User: A phenylalanine on one of the target's helices sits in the middle of this site, ringed by nanobody side chains. The target is a phage head-tail adapter protein from Sphingobium.

Target: MGMPVADLAAIHAAFADPVVYTGAGLTAAPLTAICSDVPADAFLGAGATARHISFEFRASDLPSAPGKGDIIVHDGVNWSVIDIVRRRDIAAWSLSVEKAL

Starting nanobody: QVQLQESGGGLVQPGGSLRLSCAASGRSIRYEYMSWFRQAPGKEREFVAVAKPGGRPPFYADSVQGRFTVSRDDAKNTVYLQMNSLKPEDTAVYYCAILQLDSSDGELFYWGQGTQVTVSA

Predicted starting complex, target first:
Amino acid sequence: MGMPVADLAAIHAAFADPVVYTGAGLTAAPLTAICSDVPADAFLGAGATARHISFEFRASDLPSAPGKGDIIVHDGVNWSVIDIVRRRDIAAWSLSVEKAL
Amino acid sequence: QVQLQESGGGLVQPGGSLRLSCAASGRSIRYEYMSWFRQAPGKEREFVAVAKPGGRPPFYADSVQGRFTVSRDDAKNTVYLQMNSLKPEDTAVYYCAILQLDSSDGELFYWGQGTQVTVSA
Repeated sequence: MGMPVADLAAIHAAFADPVVYTGAGLTAAPLTAICSDVPADAFLGAGATARHISFEFRASDLPSAPGKGDIIVHDGVNWSVIDIVRRRDIAAWSLSVEKAL
Repeated sequence: QVQLQESGGGLVQPGGSLRLSCAASGRSIRYEYMSWFRQAPGKEREFVAVAKPGGRPPFYADSVQGRFTVSRDDAKNTVYLQMNSLKPEDTAVYYCAILQLDSSDGELFYWGQGTQVTVSA
């Protein structure tokens, strides 16, 4: 059976990558997230060539709300959460990140 | 203004092969999740394959795994679908799509116009 376009769980399964999450009551937990790279908004003072990295998590995969400073490990790179958007329309959290030390 | 133009569809015998192309204009696909969906008559549009950015491995629907290969050429702003060992159940309109997670109206994908693939004895 094919995967309907509106099936959010099936889209997540196809598009998401493995990550390791620390925060929201989790310690180094294996989750999946869709990693997005969006252009910086040059009119708001971000660098013209900078890319904003974000991770989209299904809300059901996090036991509580994510917080700034939560850590995401993706493909060996540590990311720290700097902004949090609740996407109720797709039952998700969109987490903007910067590279962690 | 972004446009997705699929090509390469046609009529083919069972067991045959086709290669679909999707040329994007108005937007670089370098950082985008480029995907293929298909819609058979009377059925819902269904996922076929995704070519992920950054050299990450592609993902395929179970029904095409091992027969179809998705690839991308970011310099040409084009994504491809190589379809081998075609079966009558692969008959559908095939759509190229860009994942758009930040859409405020709930649209998850920007869609191309589609190209018809017909597999008939």

What surrounds that ring?

Advisor: Target Phe15 meets binder Tyr33, Ser35, Phe47, Val50, Lys52, Leu99 and Phe109. Nearby, the target offers acidic Asp17 and a strand carrying Ile34 and Asp37. All structures and binding effects here are computed, not measured.

User: Binder Ser35 and Val50 touch target Phe15, while Arg56 meets target His74 and forms a salt bridge with Asp17. After Ser35Asn + Val50Asp + Arg56Ser, is binding more or less avid?

Advisor: Far less avid, by prediction, and no reliable pose emerges. Burying a carboxylate beside Phe15 while removing a salt bridge is probably costly. The starting nanobody remains the baseline, the best design so far.

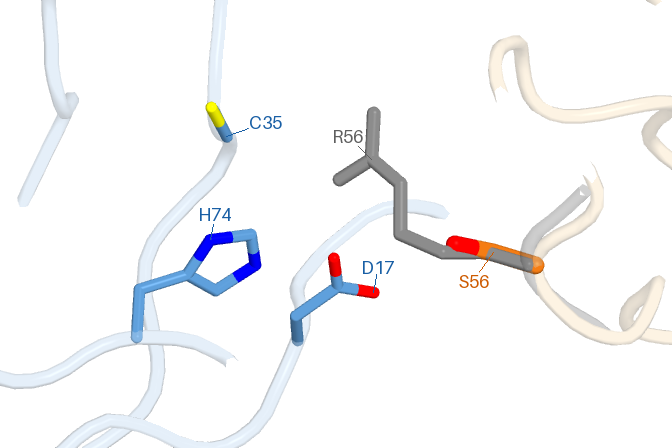
Arg56Ser is laid onto the earlier pose, with the old side chain gray, the new one orange, and target Asp17, Cys35 and His74 blue. Each close-up shows one of several predicted models, with close polar atoms joined by dashes; the discussion ignores those that don't recur across predictions.

User: Ser35Gly + Arg56Pro changes two of those same contacts. Is binding up, down or flat?

Advisor: Sharply down in the model, with no convincing placement. Glycine offers target Phe15 no side chain, and proline cannot pair with Asp17, so either could be responsible.

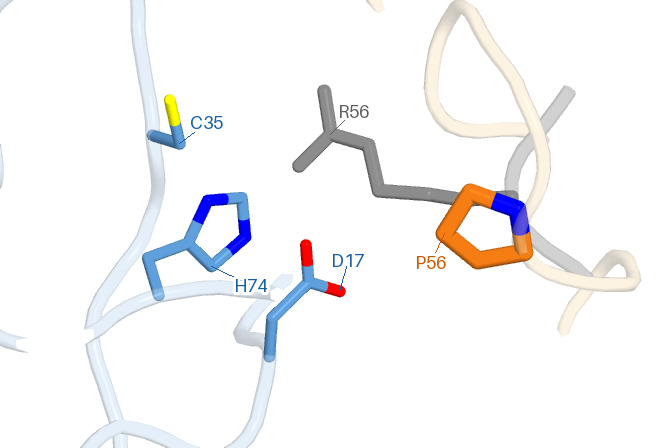
Arg56Pro is laid onto the earlier pose beside target Asp17, Cys35 and His74.

User: Binder Val50 and Leu99 flank target Phe15, and Leu108 grazes target Leu8 and Ile11. Should I worry about Val50Asn + Leu99Asn + Leu108Tyr?

Advisor: Yes, predicted binding is far worse, and the pose is uncertain. Polar amides likely make a poor lining around an aromatic ring.

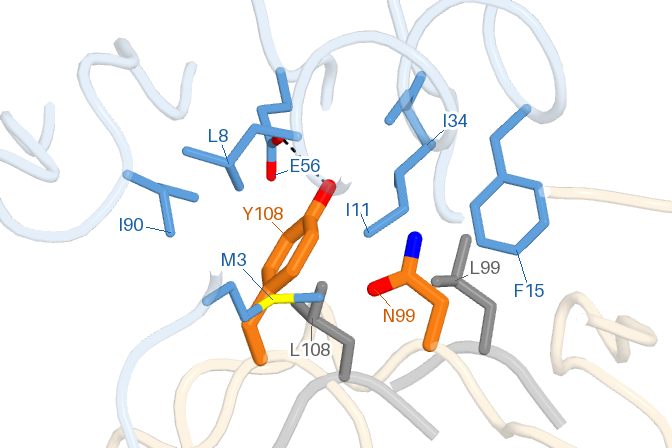
Leu108Tyr and Leu99Asn appear with target Leu8, Ile11, Phe15 and Ile34.

User: Binder Arg56 pairs with target Asp17, and Phe109 rests against target Ile11 and Phe15. Does Arg56Asn + Phe109Leu bind more or less tightly?

Advisor: Much less tightly, the prediction says, without a dependable pose. Losing both a charge pair and some hydrophobic coverage could explain it.

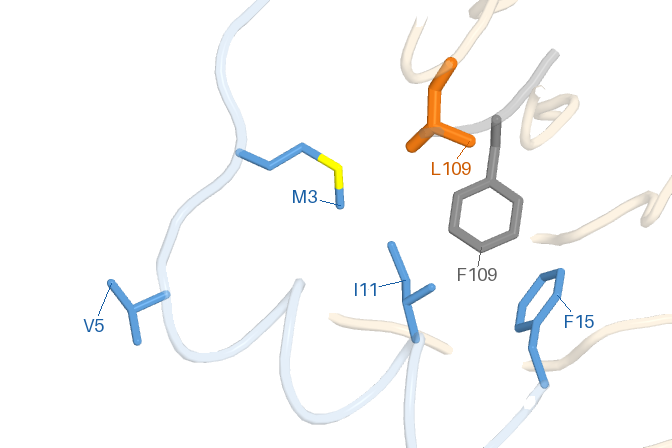
Phe109Leu appears with target Met3, Val5, Ile11 and Phe15.

User: Binder Tyr31 touches target Asp37 and Arg51. Tyr33 meets target Phe15, Ile34 and Cys35, hydrogen-bonding to the cysteine's backbone. Up, down or flat for Tyr31Asn + Tyr33Asn + Phe109Leu?

Advisor: Predicted binding is far down, and the complex is unresolved. Removing these aromatic rings together probably sacrifices too much packing surface.

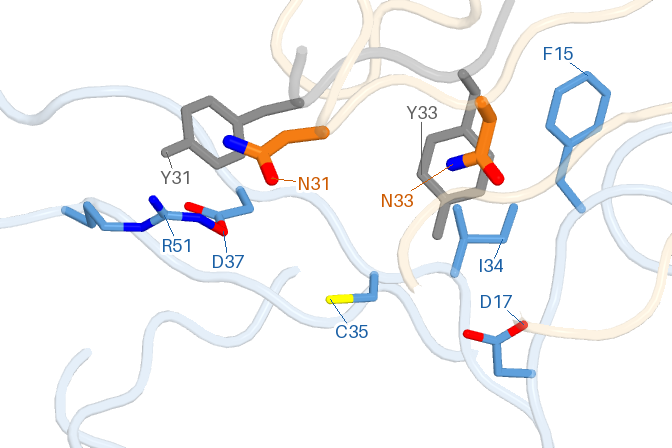
Tyr33Asn and Tyr31Asn appear with target Phe15, Cys35, Asp37 and Arg51.

User: Tyr33His + Val50Gly + Leu99Phe replaces residues that all touch target Phe15. Could that damage binding?

Advisor: Yes, binding is predicted to worsen. His33 keeps the backbone bond and Phe99 meets target Ile11, Phe15 and Ile34, but Gly50 hardly reaches Phe15. The pose shifts, and binder Ser35 and Phe47 lose that ring, perhaps because removing valine hollows out its pocket.

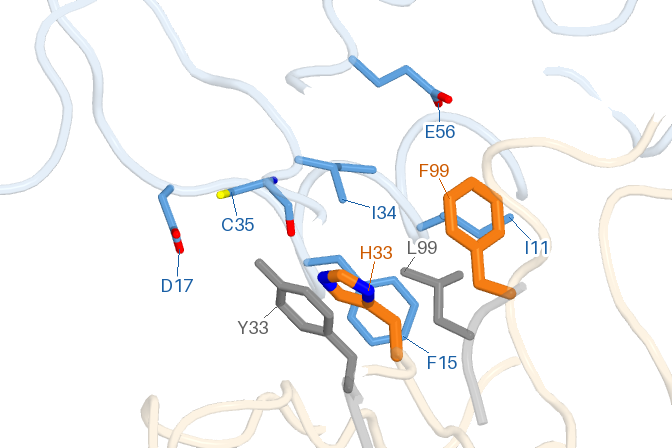
Tyr33His and Leu99Phe appear with target Ile11, Phe15, Ile34 and Cys35.

User: In CDR3, Asp102 brushes target Arg87, while Gln100 and Ser104 make no lasting contact. Is Gln100Arg + Asp102Phe + Ser104Pro more or less avid?

Advisor: Apparently neither, as computed binding is about unchanged. Phe102 gains target Ile34, Ser36 and Glu56, while Arg100 and Pro104 stay unengaged. The contacts don't explain why the added packing brings no gain. The baseline stays.

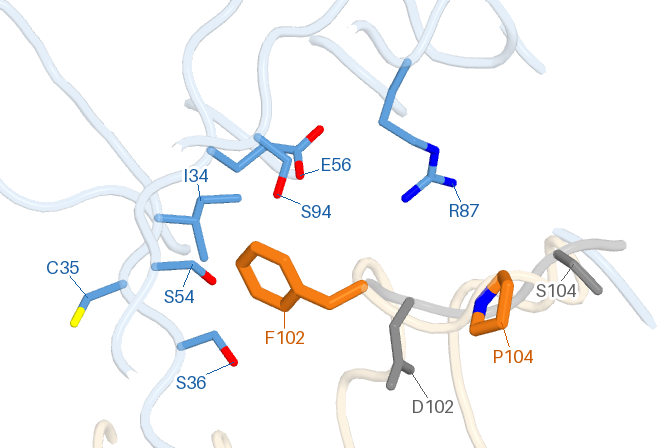
Asp102Phe and Ser104Pro appear with target Ile34, Ser36, Glu56 and Arg87.

User: Binder Tyr33 spans target Phe15, Ile34 and Cys35, while Gly54 in CDR2 has no steady partner. Which way does Tyr33His + Gly54Arg move binding?

Advisor: Up, by prediction, and this design becomes the baseline. His33 keeps only Phe15, but Arg54 forms a salt bridge with target Asp37, despite lying near the target's positive Arg51. Reaching Asp37 plausibly helps, though neither replacement is tested alone.

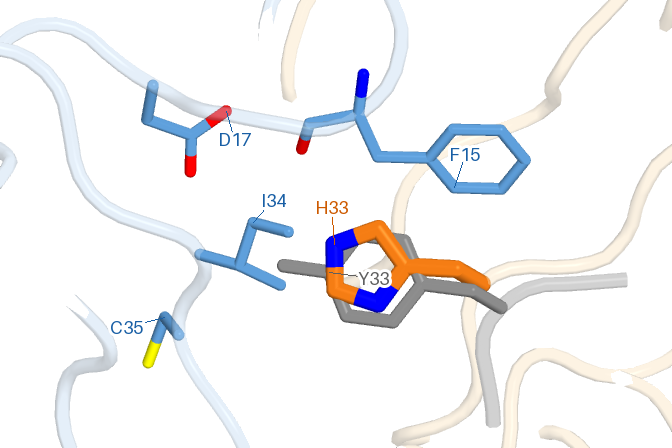
Tyr33His appears with target Phe15, Asp17, Ile34 and Cys35.

User: Binder Arg54 now holds target Asp37, and Leu108 skims target Val5, Leu8, Ile11 and Ile90. Is Arg54Gln + Leu108Asn cause for concern?

Advisor: Yes, weaker binding is expected. Asn108 touches target Ile11, but Gln54 has no stable contact. Letting go of Asp37 may be the cost, as may placing an amide against a hydrophobic patch.

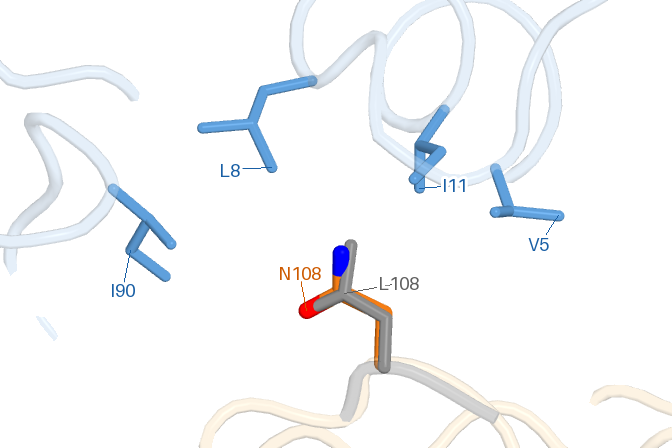
Leu108Asn appears with target Val5, Leu8, Ile11 and Ile90.

User: Binder His33 and Lys52 touch target Phe15. Lys52 also bonds to the target backbone at Ala14 and Ala16 and, like Arg56, pairs with target Asp17. Is His33Val + Lys52Tyr + Arg56His tighter or looser?

Advisor: Far looser in the prediction, with no trustworthy pose. Asp17 probably loses both positive partners, and tyrosine is unlikely to reproduce lysine's backbone bonds.

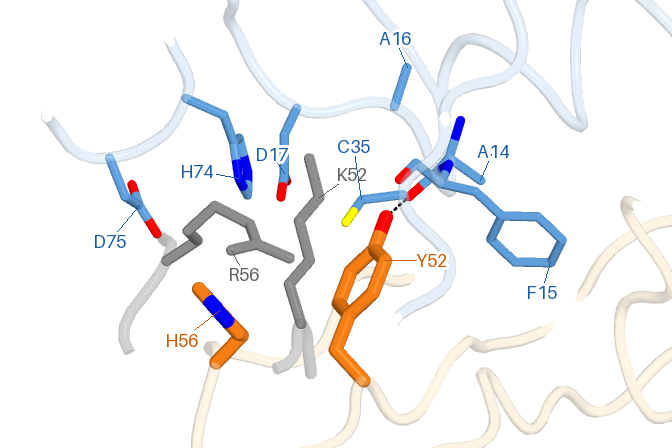
Lys52Tyr and Arg56His appear with target Ala14, Phe15, Ala16 and Asp17.

User: Arg56Pro + Phe109Trp changes a partner of target Asp17 and the ring against target Ile11 and Phe15. Up, down or flat?

Advisor: Steeply down, as modelled. Trp109 keeps the same neighbours, and Pro56 touches Asp17 without a salt bridge. The missing charge is a likely cause, although proline's rigidity or tryptophan's bulk could contribute.

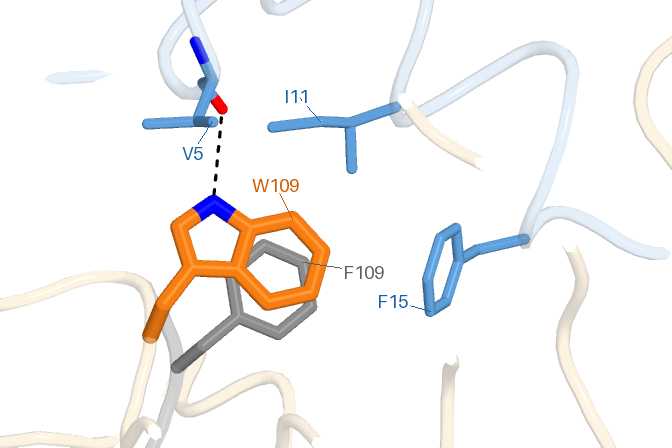
Phe109Trp appears with target Val5, Ile11 and Phe15.

User: Binder Tyr31 touches target Asp37, and Leu99 touches target Phe15. Leu101 meets target Ile34 and Glu56, its backbone bonding to Arg87. Should Tyr31Asp + Leu99Phe + Leu101Lys worry me?

Advisor: No, it is predicted to enhance binding and becomes the baseline. Asp31 touches target Val38 and forms a salt bridge with Arg51, while Phe99 spans target Phe15 and Ile34. Lys101 keeps the Arg87 bond, lies along target Ile34 and Ser36, and bonds to Ile34's backbone. Binder Arg54 adds a bond to target Asp37's backbone. Better charge matching and fuller packing may share the credit.

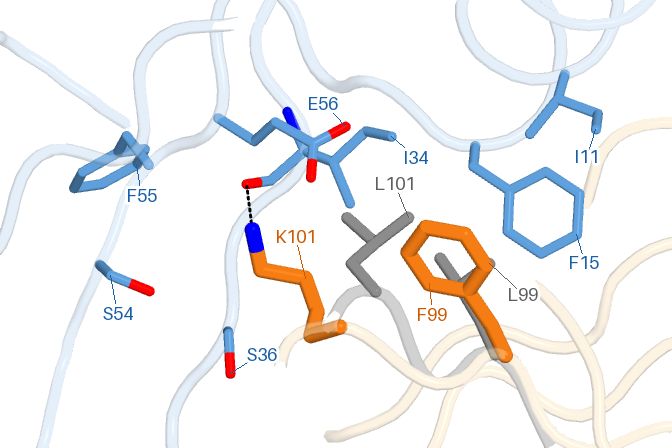
Leu101Lys and Leu99Phe appear with target Phe15, Ile34, Ser36 and Glu56.

User: Binder Ser35 borders target Phe15, and Gly106 just reaches target Asp89. After Ser35Thr + Gly106Ala, is binding stronger or weaker?

Advisor: Much weaker, by prediction. Thr35 still touches Phe15, Ala106 has no steady partner, and binder Phe99 gains target Ile11. These contacts don't explain so large a drop, though an added methyl might crowd the pocket or restrict CDR3.

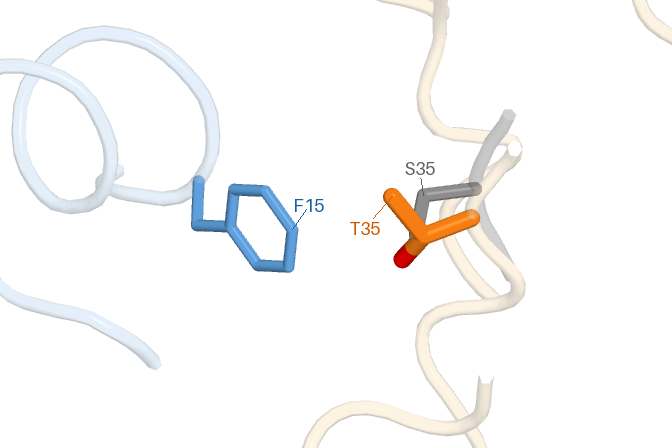
Ser35Thr appears with target Phe15.

User: Binder Asp31 pairs with target Arg51, Val50 touches target Phe15, and Leu108 now meets target Met3. Does binding rise, fall or hold with Asp31Asn + Val50Gly + Leu108Ile?

Advisor: It falls a long way in the model. Ile108 adds target Ile90 and binder Arg45 pairs with target Asp7, but Asn31 loses the salt bridge. Gly50 scarcely meets Phe15, and binder Phe47 loses it. The lost charge pair and looser pocket probably outweigh the gains.

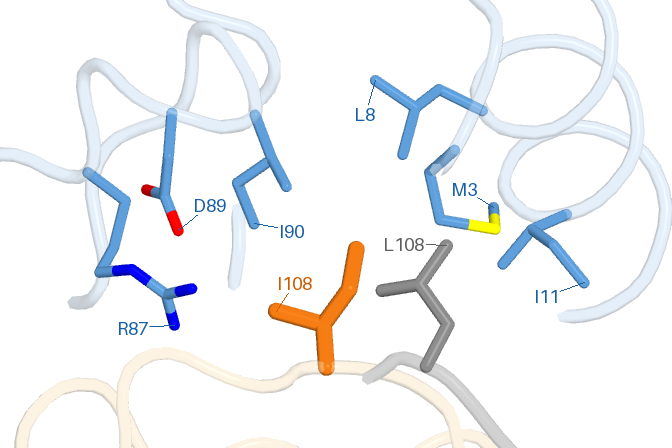
Leu108Ile appears with target Met3, Leu8, Ile11 and Ile90.

User: Binder Arg54 pairs with target Asp37, and Lys101 bonds to target Ile34's backbone. Might Arg54His + Lys101Leu wreck binding?

Advisor: No, predicted binding is about the same, and the baseline stands. His54 still touches Asp37, while Leu101 meets target Ile34, Ser36 and Glu56 and keeps the Arg87 bond. Contact may matter more than charge here, unless the replacements offset each other.

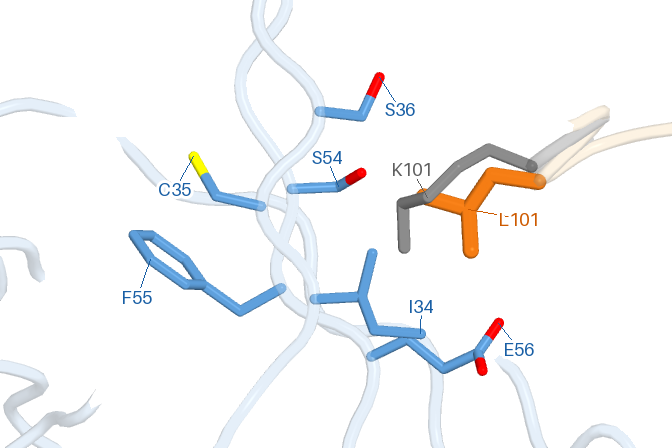
Lys101Leu appears with target Ile34, Ser36 and Glu56.

User: Binder Phe59 covers target Ala14, and Phe109 meets target Met3, Ile11 and Phe15. Does Phe59Gly + Phe109Leu bind more or less avidly?

Advisor: Less avidly, the model suggests. Gly59 only grazes Ala14, and Leu109 merely brushes target Met1. The pose shifts, parting binder Ser35 from target Phe15 and binder Phe99 from target Ile34. One or both rings probably help seat the nanobody against the helix.

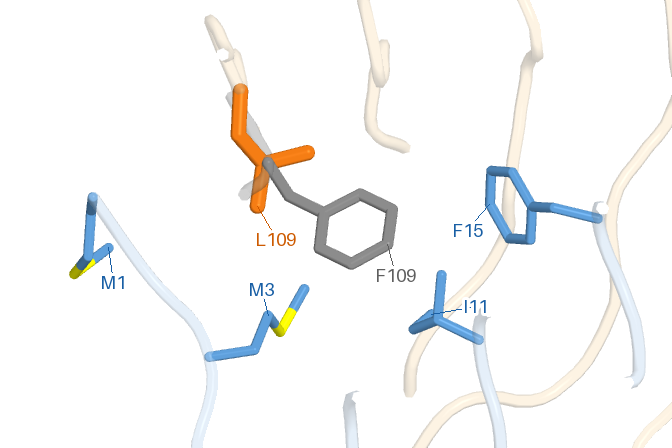
Phe109Leu appears with target Met1, Met3, Ile11 and Phe15.

User: Which design comes out best overall?

Advisor: Tyr31Asp + Tyr33His + Gly54Arg + Leu99Phe + Leu101Lys is predicted to bind far better than the start, with a confidently modelled interface.

Its sequence: QVQLQESGGGLVQPGGSLRLSCAASGRSIRDEHMSWFRQAPGKEREFVAVAKPRGRPPFYADSVQGRFTVSRDDAKNTVYLQMNSLKPEDTAVYYCAIFQKDSSDGELFYWGQGTQVTVSA

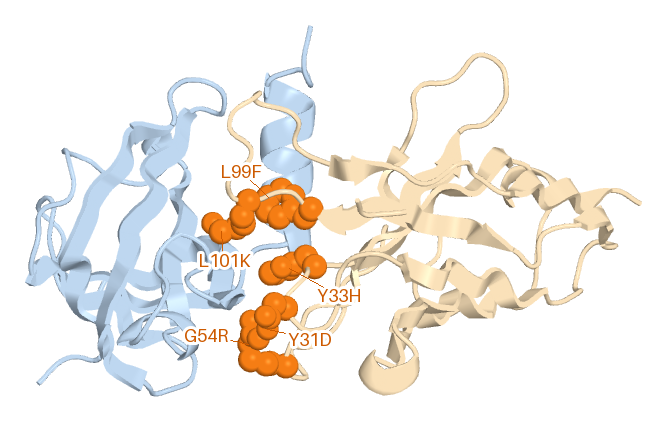
The whole complex shows the target in pale blue, the binder in pale orange, and side chains that differ from the start as orange spheres.

User: What does this target want from a binder?

Advisor: The predictions favor a snug, largely hydrophobic pocket around target Phe15, built from binder His33, a small Ser35, Phe47, Val50, Phe99 and Phe109, with Phe59 covering target Ala14.

Around it they favor complementary charges: binder Lys52 and Arg56 at target Asp17, and binder Asp31 at target Arg51. Binder positions 54 and 101 look more tolerant, with arginine or histidine reaching target Asp37 and lysine or leucine lying along target Ile34.

Because the replacements come in groups, each preference is an inference. Still, the predictions argue against polar residues or glycine at binder position 50, asparagine at 99, resizing Ser35 or Phe109, and removing the positive charges beside target Asp17.